Refining an antibody against a phage ABA sandwich domain

The surface this antibody covered, on the phage ABA sandwich domain-containing protein from Burkholderiales, spanned exposed strands bearing aromatic and acidic side chains, a neighboring helix and the N-terminal segment. All structures and binding effects here are a model's plausible estimates, not measurements.

Target sequence: MSAPTDRELLELAAKAVGIVGEYRTAHQAYGDQFVDGIDTGARFWWNPLADVGDRYRLAQTLGMNIDFADCFVWKRTPTGVIQEFWGADYAGDDDAHAIVRLAAEIGLTQ

Starting antibody Fv: VH: QVQLVQSGAEVKKPGASVKVSCKASGYTITFYFLHWVRQAPGQGLEWIGKIYPTFADAHFNQKFEDRATLTVDRSTSTVYMELSSLRSEDTAVYYCAKSSRSRFLYWGQGTTVTVSS VL: DIQMTQSPSSLSASVGDRVTITCRTSGNAGRKLAWYQQKPGKAPKLLIYNADKLEDAVPSRFSGSGSGTDYTLTISSLQPEDFATYYCQHREGDQTTFGGGTKVEIK

Predicted starting complex, target first:
Amino acid sequence: MSAPTDRELLELAAKAVGIVGEYRTAHQAYGDQFVDGIDTGARFWWNPLADVGDRYRLAQTLGMNIDFADCFVWKRTPTGVIQEFWGADYAGDDDAHAIVRLAAEIGLTQ
Amino acid sequence: QVQLVQSGAEVKKPGASVKVSCKASGYTITFYFLHWVRQAPGQGLEWIGKIYPTFADAHFNQKFEDRATLTVDRSTSTVYMELSSLRSEDTAVYYCAKSSRSRFLYWGQGTTVTVSS
Amino acid sequence: DIQMTQSPSSLSASVGDRVTITCRTSGNAGRKLAWYQQKPGKAPKLLIYNADKLEDAVPSRFSGSGSGTDYTLTISSLQPEDFATYYCQHREGDQTTFGGGTKVEIK
């Protein structure tokens, strides 16, 4: 039994939305901030765990419903079944992981 | 209609392990966390941990983290909870419960585990 | 790591009584708090979620209130089927915690 790594989550989430590229690790340089992510050829690598813009577009593309009050996300499958993932609560809220985990589940089934 | 059906009662000696099953029906198990909660005789409810079956992504109460294991057999829609290095204080009824929208609305019937010499 | 204290641990009451049970948390629970009823030999039954939301098919005599560190379950007019043990529960991050329980007994 093992939890997926952030890399595994990002690779599956990328698959869900058809993003192509290799996972890269980075470190920060003075005055310029890089985060780990999928190298699509852009200046900043794709990482919806770290970047709000990437996360918003991921959720929007996949048609997610986000409940910030209860920290969970869900969507309806093409057959109408609700698919959901539970995010963080009081301390260390992590809607980023909830969104990316649901996207990764979608990518796993593709 | 959601159903969670657990395996039967177990009697174990100290130091052994127990593996309790929870067979789910009436929903797609890969879409929801399944939780384990126990209750010692005359005592309150104690959360053990949870698993998200798609990734086998398990989270535990720190008290159990070194002794508890959660696994899933997706082909039979069954989740297993294993507790090792049993002690007499592990004597309890063990429940599985389905989480949805922050709720434990559906519970298994409970499995009595007795640890005695 | 939020600790929870339920009070009282037990109480005796008569049918028709108003019963109040308190759950106090060591830190702000953010109204992410639920109440369960449990009868002997049975699994818990959800009554209230998100501090004050009544679960479907639960009688309206049950109500929840509170915020921050203080939460209350109220039974406005106790019925014979309400003699049970009641638990509060909250979640924090990836963790879930139950209160110690309050046993409501017939007087």

Numbering is sequential along each chain. Each candidate was built on the baseline, the best design so far, and its changes were carried forward only if it improved on that design.

1. Heavy-chain D57K/R101K came with light-chain G93A. Heavy-chain D57 had formed a salt bridge with target R101, heavy-chain R101 lay against target F72, and light-chain G93 grazed target A88 through A91. The predicted interaction suffered badly. No reliable pose emerged, but placing lysine opposite the target's arginine probably turned attraction into repulsion.

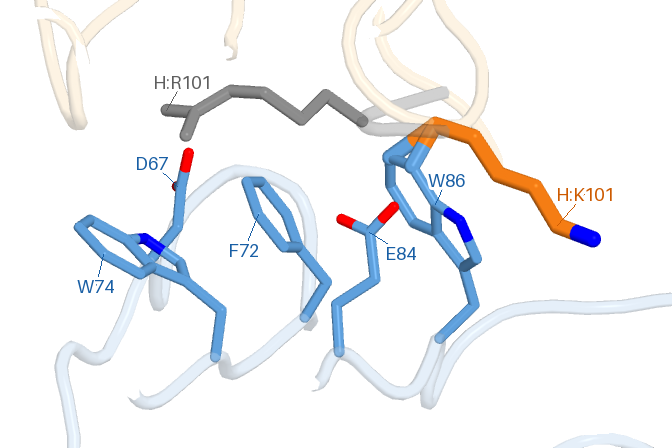
Heavy-chain R101K near target F72, W74 and E84, with the old side chain gray, the new one orange and target residues blue. Throughout, dashed lines are the polar contacts of just the one model drawn; some don't hold up in repeat predictions, and the text doesn't count them.

2. Heavy-chain F31M/F55S was joined by light-chain E92S. F31 had rested on target T77, V81, Q83 and E105, and F55 on target P4 and A104; E92 had no stable partner. The binder ended up binding worse in the prediction. Its placement was uncertain, though losing both rings plausibly cost hydrophobic packing.

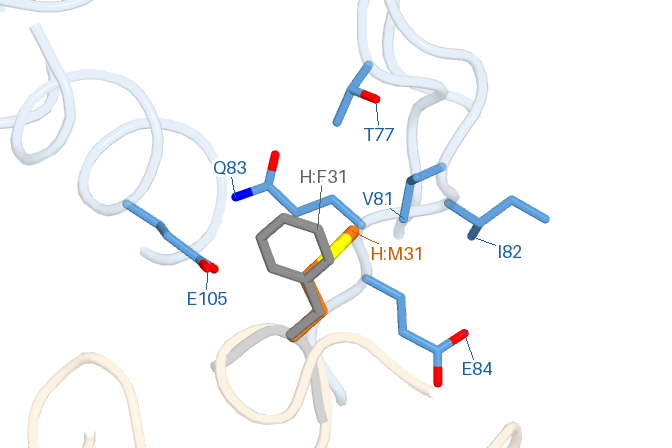
Heavy-chain F31M, overlaid on the earlier pose, near target T77, V81 and Q83.

3. Heavy-chain D57M accompanied light-chain K32I/H90L/E92T. D57 had paired with target R101, while of the light-chain residues only K32 reached the target, brushing A69. These changes were expected to lower affinity sharply. The model could not settle on a pose; methionine's inability to form the salt bridge is one possible cause.

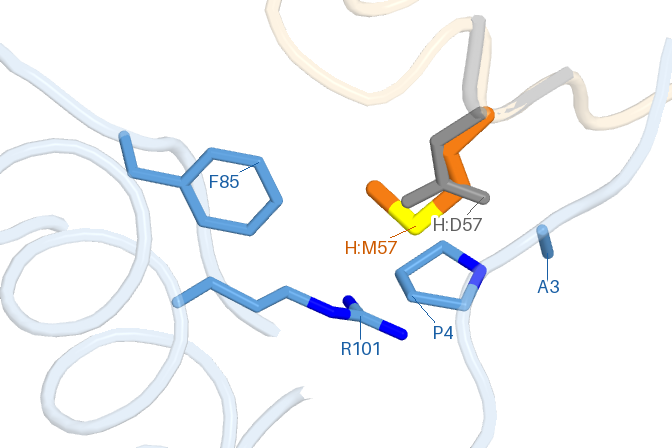
Heavy-chain D57M, overlaid on the earlier pose, near target A3, P4 and R101.

4. Heavy-chain F55L/S102T was combined with light-chain G93R. F55 had touched target P4 and A104, S102 met target W86, and G93 skimmed the stretch around target D89. In the model, this candidate performed worse than the baseline. Without a dependable pose, no single change could be blamed.

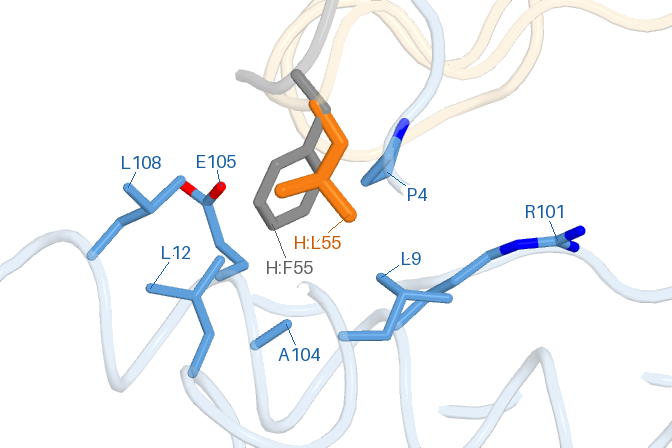
Heavy-chain F55L near target P4, A104 and L108.

5. Light-chain N28H/K32Y/E92I altered the margin of the interface, where K32 just reached target A69 and the others had no lasting contact. The candidate was dropped, with much weaker predicted binding. No trustworthy pose resulted, and the sparse original contacts do not explain the loss.

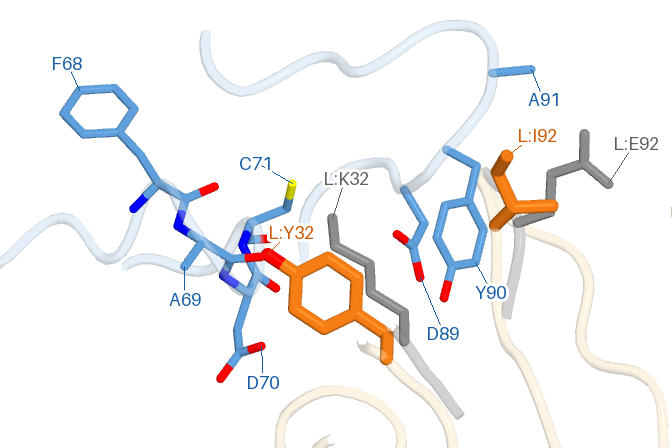
Light-chain K32Y/E92I, overlaid on the earlier pose, near target A69, D70 and D89.

6. Heavy-chain F31Y/F33T/T54V/S102R spanned all three binding loops of that chain. F31 had covered target T77, V81, Q83 and E105, F33 met target F85, T54 hydrogen-bonded to target E105, and S102 touched target W86. The predicted interaction benefited, and this became the baseline. Y31 kept target T77 and Q83, T33 lost contact, and V54 lay against target E105 without a hydrogen bond. R102 reached target D70 and C71, bonding to the D70 backbone. A long, positive side chain probably suited that acidic edge, although its contribution was not isolated.

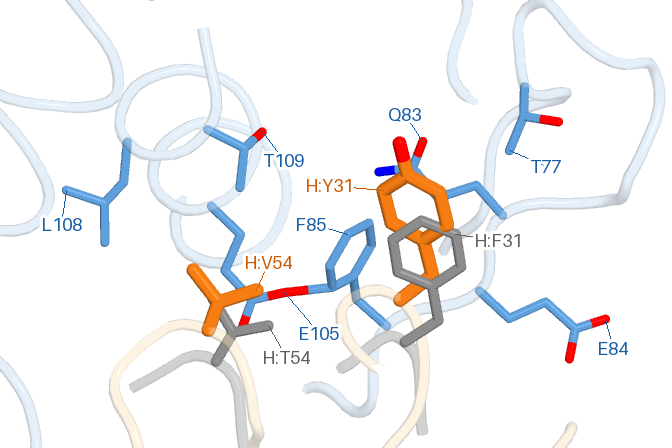
Heavy-chain F31Y/T54V near target T77, Q83 and E105.

7. Heavy-chain Y31L/F55L/R101Q came with light-chain D94S. Y31 had touched target T77 and Q83, and F55 now nestled between target P4, L12 and the helix from R101 to L108. Heavy-chain R101 met target F72 and paired with target E84, while D94 grazed target Y90. Modelled binding ended up far worse. The pose was unresolved, but giving up both rings and a salt bridge may have removed too much support.

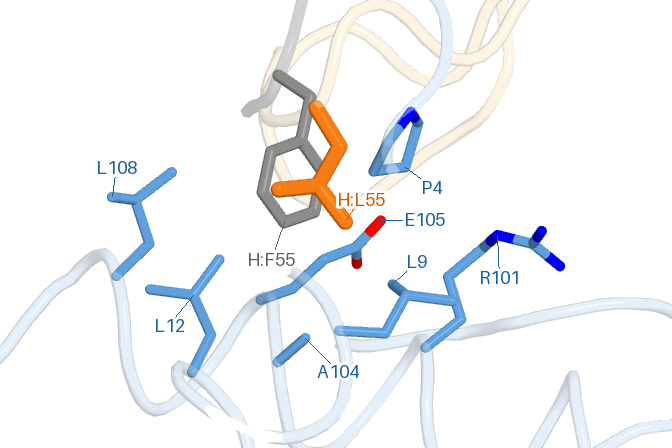
Heavy-chain F55L near target P4, L12, A104 and L108.

8. Heavy-chain Y32F/V54T/D57E/R102T replaced residues that had contacted, respectively, target E84, E105, A3 with R101, and D70 with C71. The set was expected to reduce affinity greatly. No convincing pose was found. Threonine at 102 was probably too short to reach target D70, though the other changes may also have mattered.

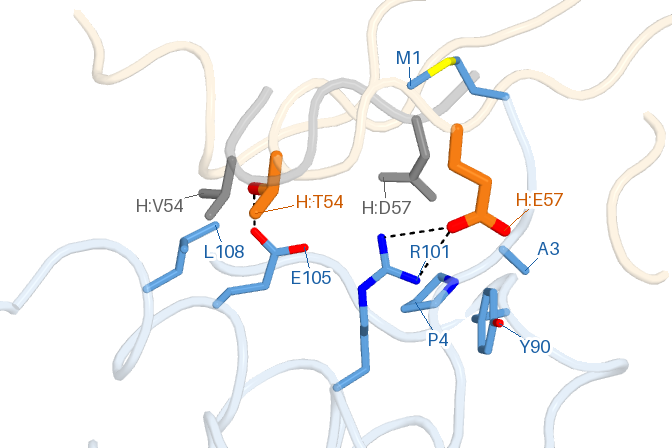
Heavy-chain D57E/V54T near target A3, R101 and E105.

9. Heavy-chain T33I/R101L was paired with light-chain G93S/D94S. Heavy-chain R101 had lain on target F72 and formed a salt bridge with target E84; T33 and G93 lacked stable contacts, and D94 brushed target Y90. The candidate outperformed the baseline in the prediction and replaced it. In a shifted pose, L101 settled against target F72, W74 and I82, with a backbone hydrogen bond to target E84. I33 also touched that glutamate, heavy-chain K50 gained a salt bridge with target D89, and the serines made only light contact. Leucine likely suited the hydrophobic patch better than arginine, but the gain belongs to the whole set.

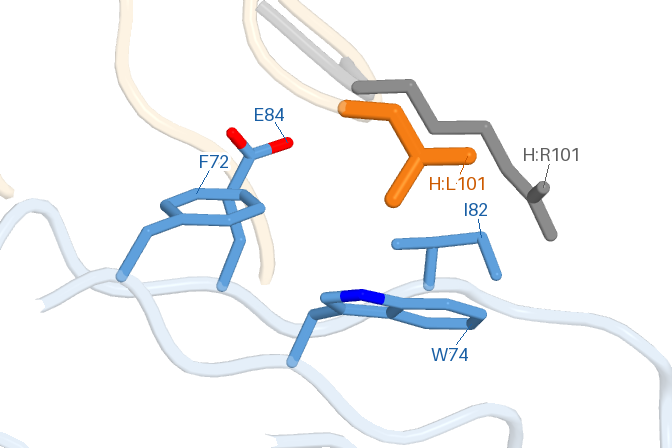
Heavy-chain R101L near target F72, W74, I82 and E84, with the old binder overlaid on the new pose.

10. Heavy-chain F55M/H59R/L101K came next. F55 had sat among target P4, L12 and the helix, H59 against target D89, and L101 on target F72, W74 and I82. The candidate was discarded, as predicted binding fell steeply. It had no credible pose. Putting a charge on the hydrophobic patch and swapping a rigid ring for a flexible chain could both have hurt.

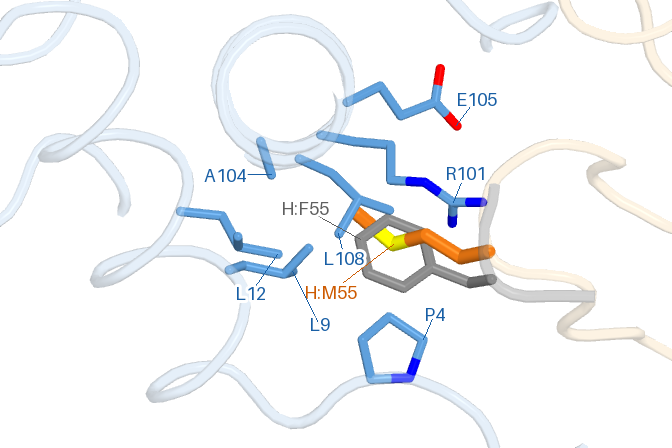
Heavy-chain F55M near target P4, L12 and L108.

11. Heavy-chain Y52W/D57E/L101M accompanied light-chain S94N. Y52 had touched target F85 and hydrogen-bonded to target D89 and the W86 backbone. D57 paired with target R101, L101 covered the hydrophobic patch, and S94 grazed target A88 and D89. The modelled interaction suffered. The pose shifted, with W52 and N94 reaching target Y90 and E57 keeping the salt bridge. W52 lost the tyrosine's hydrogen bonds, and M101 lost target W74 and I82; either loss could explain the decline.

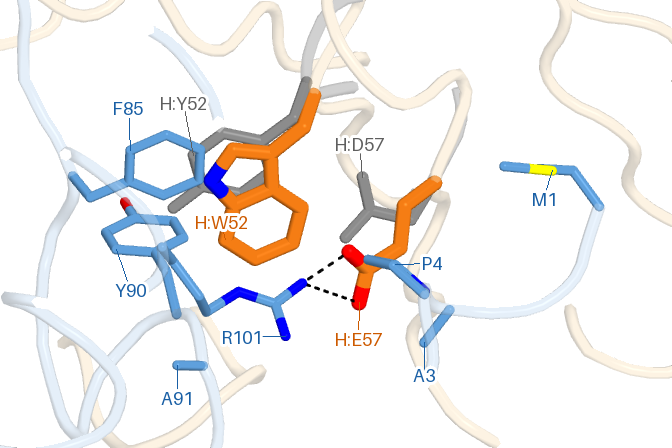
Heavy-chain Y52W/D57E near target F85, Y90 and R101.

12. Heavy-chain V54T/D57E/R102S was joined by light-chain E92G. V54 had touched target E105 and L108, D57 paired with target R101, and E92 brushed target W86. R102 by now formed salt bridges with target D67 and D70 while lying across F72 and W86. The binder ended up with weaker predicted binding. T54 hydrogen-bonded to target E105 and E57 to target Y90, but G92 lost contact and S102 only skimmed target W86. Losing the arginine probably outweighed the new bonds.

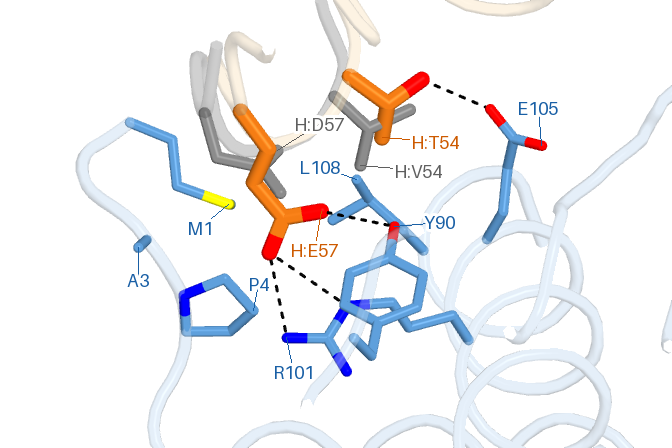
Heavy-chain D57E/V54T near target Y90, R101 and E105.

13. Heavy-chain Y32F/F55L/A58H came with light-chain K32R. Y32 had touched target V81 and hydrogen-bonded to the target I82 backbone, F55 sat between target P4 and the helix, A58 grazed target M1, and K32 paired with target D70. These changes were expected to lower affinity. F32 lost the hydrogen bond, L55 traded target L12 and L108 for F85, and H58 made no lasting contact. R32 kept its salt bridge, but heavy-chain R102 lost the one to target D67. Several small losses may have added up.

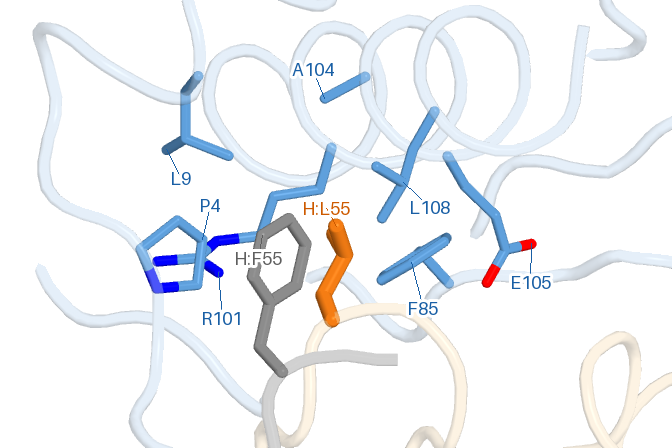
Heavy-chain F55L near target P4, F85, R101 and E105.

14. Heavy-chain Y31G/K50W/D57G replaced a ring resting on target V81, Q83 and T109, and the salt-bridge partners of target D89 and R101. In the model, the candidate performed far worse than the baseline. The glycines hardly reached the target, W50 touched target D89 without offsetting its charge, and heavy-chain Y52 lost its hold on that aspartate. Losing charge pairing and packing together likely explains the large drop.

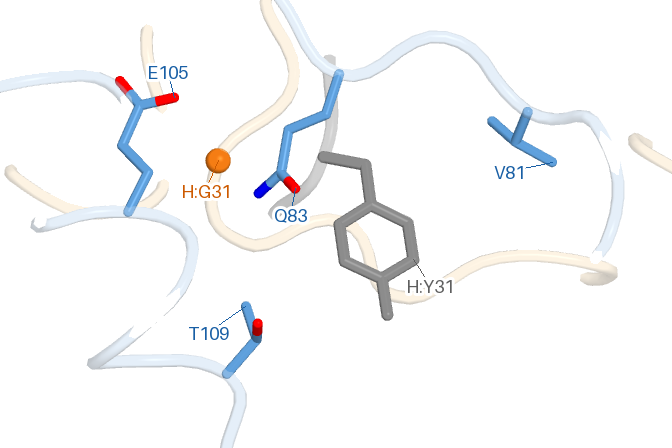
Heavy-chain Y31G near target V81, Q83 and T109.

15. In heavy-chain Y32W/I33L/S99D/L101F, the outgoing Y32 had held target V81 and I82, I33 and S99 bordered target E84, and L101 covered the hydrophobic patch. The prediction showed no real gain or loss, so the baseline stayed. W32 only brushed target V81, while L33 kept target E84 and F101 kept target F72 and W74. D99 put a like charge beside target E84, a cost perhaps offset by a new hydrogen bond from heavy-chain K98 to the target I82 backbone.

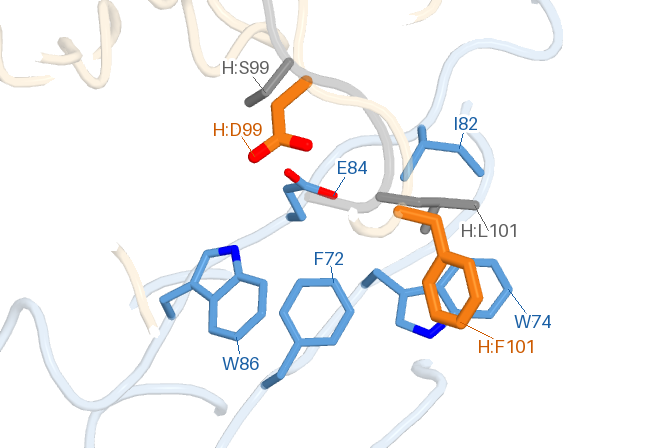
Heavy-chain L101F/S99D near target F72, W74 and E84.

16. Heavy-chain Y32P/D57E was combined with light-chain Q95R. Y32 had held target V81 and I82, D57 touched target A3 and paired with target R101, and Q95 had no stable partner. The predicted interaction benefited, and the changes were kept. P32 only grazed target I82, and R95 stayed clear. E57 retained the salt bridge, reached target P4 and hydrogen-bonded to target Y90, while heavy-chain F55 exchanged target L12 and L108 for F85 and A104. Glutamate's reach may have helped, but D57E had also appeared in three losing candidates, so its value remains uncertain. Proline might have stiffened its loop.

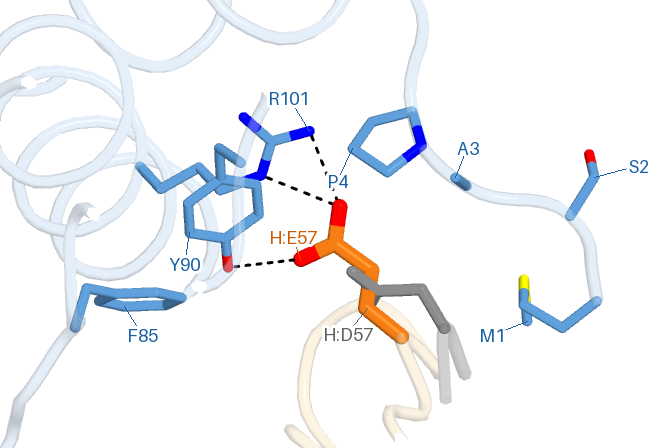
Heavy-chain D57E near target A3, P4, Y90 and R101.

Candidate 16 was the best overall, with far better predicted binding than the start and an interface modelled with moderate confidence. It carried heavy-chain F31Y/Y32P/F33I/T54V/D57E/R101L/S102R and light-chain G93S/D94S/Q95R.

Final design: VH: QVQLVQSGAEVKKPGASVKVSCKASGYTITYPILHWVRQAPGQGLEWIGKIYPVFAEAHFNQKFEDRATLTVDRSTSTVYMELSSLRSEDTAVYYCAKSSLRRFLYWGQGTTVTVSS VL: DIQMTQSPSSLSASVGDRVTITCRTSGNAGRKLAWYQQKPGKAPKLLIYNADKLEDAVPSRFSGSGSGTDYTLTISSLQPEDFATYYCQHRESSRTTFGGGTKVEIK

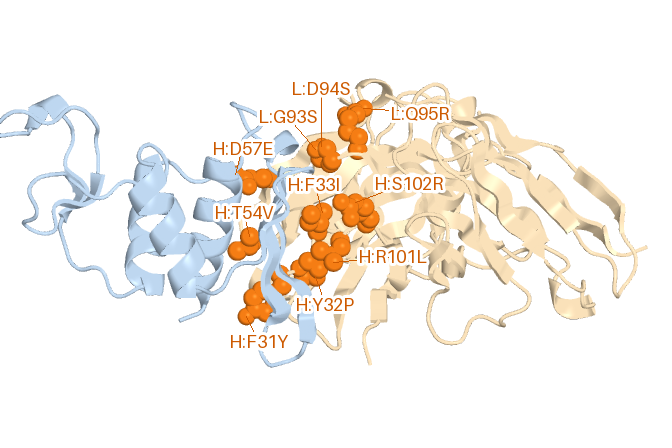
The final complex, with the target pale blue, the binder pale orange and side chains that differ from the start as orange spheres.

For this target, the predictions favor hydrophobic packing flanked by complementary charges, supplied mostly by the heavy chain. They favor leucine, or perhaps phenylalanine, at heavy-chain 101 against target F72, W74 and I82, with aromatic rings at heavy-chain 31 over target V81 and Q83 and at heavy-chain 55 between target P4 and the helix. Heavy-chain Y52 adds hydrogen bonds to target W86 and D89. The preferred charges are an acid at heavy-chain 57 facing target R101, arginine at heavy-chain 102 facing target D67 and D70, and lysines at heavy-chain 50 and light-chain 32 facing target D89 and D70, respectively.

The predictions argue against replacing heavy-chain F55, removing the acid at heavy-chain 57, shortening heavy-chain R102, or putting lysine on the hydrophobic patch. Since every candidate combined several changes, these preferences remain inferences.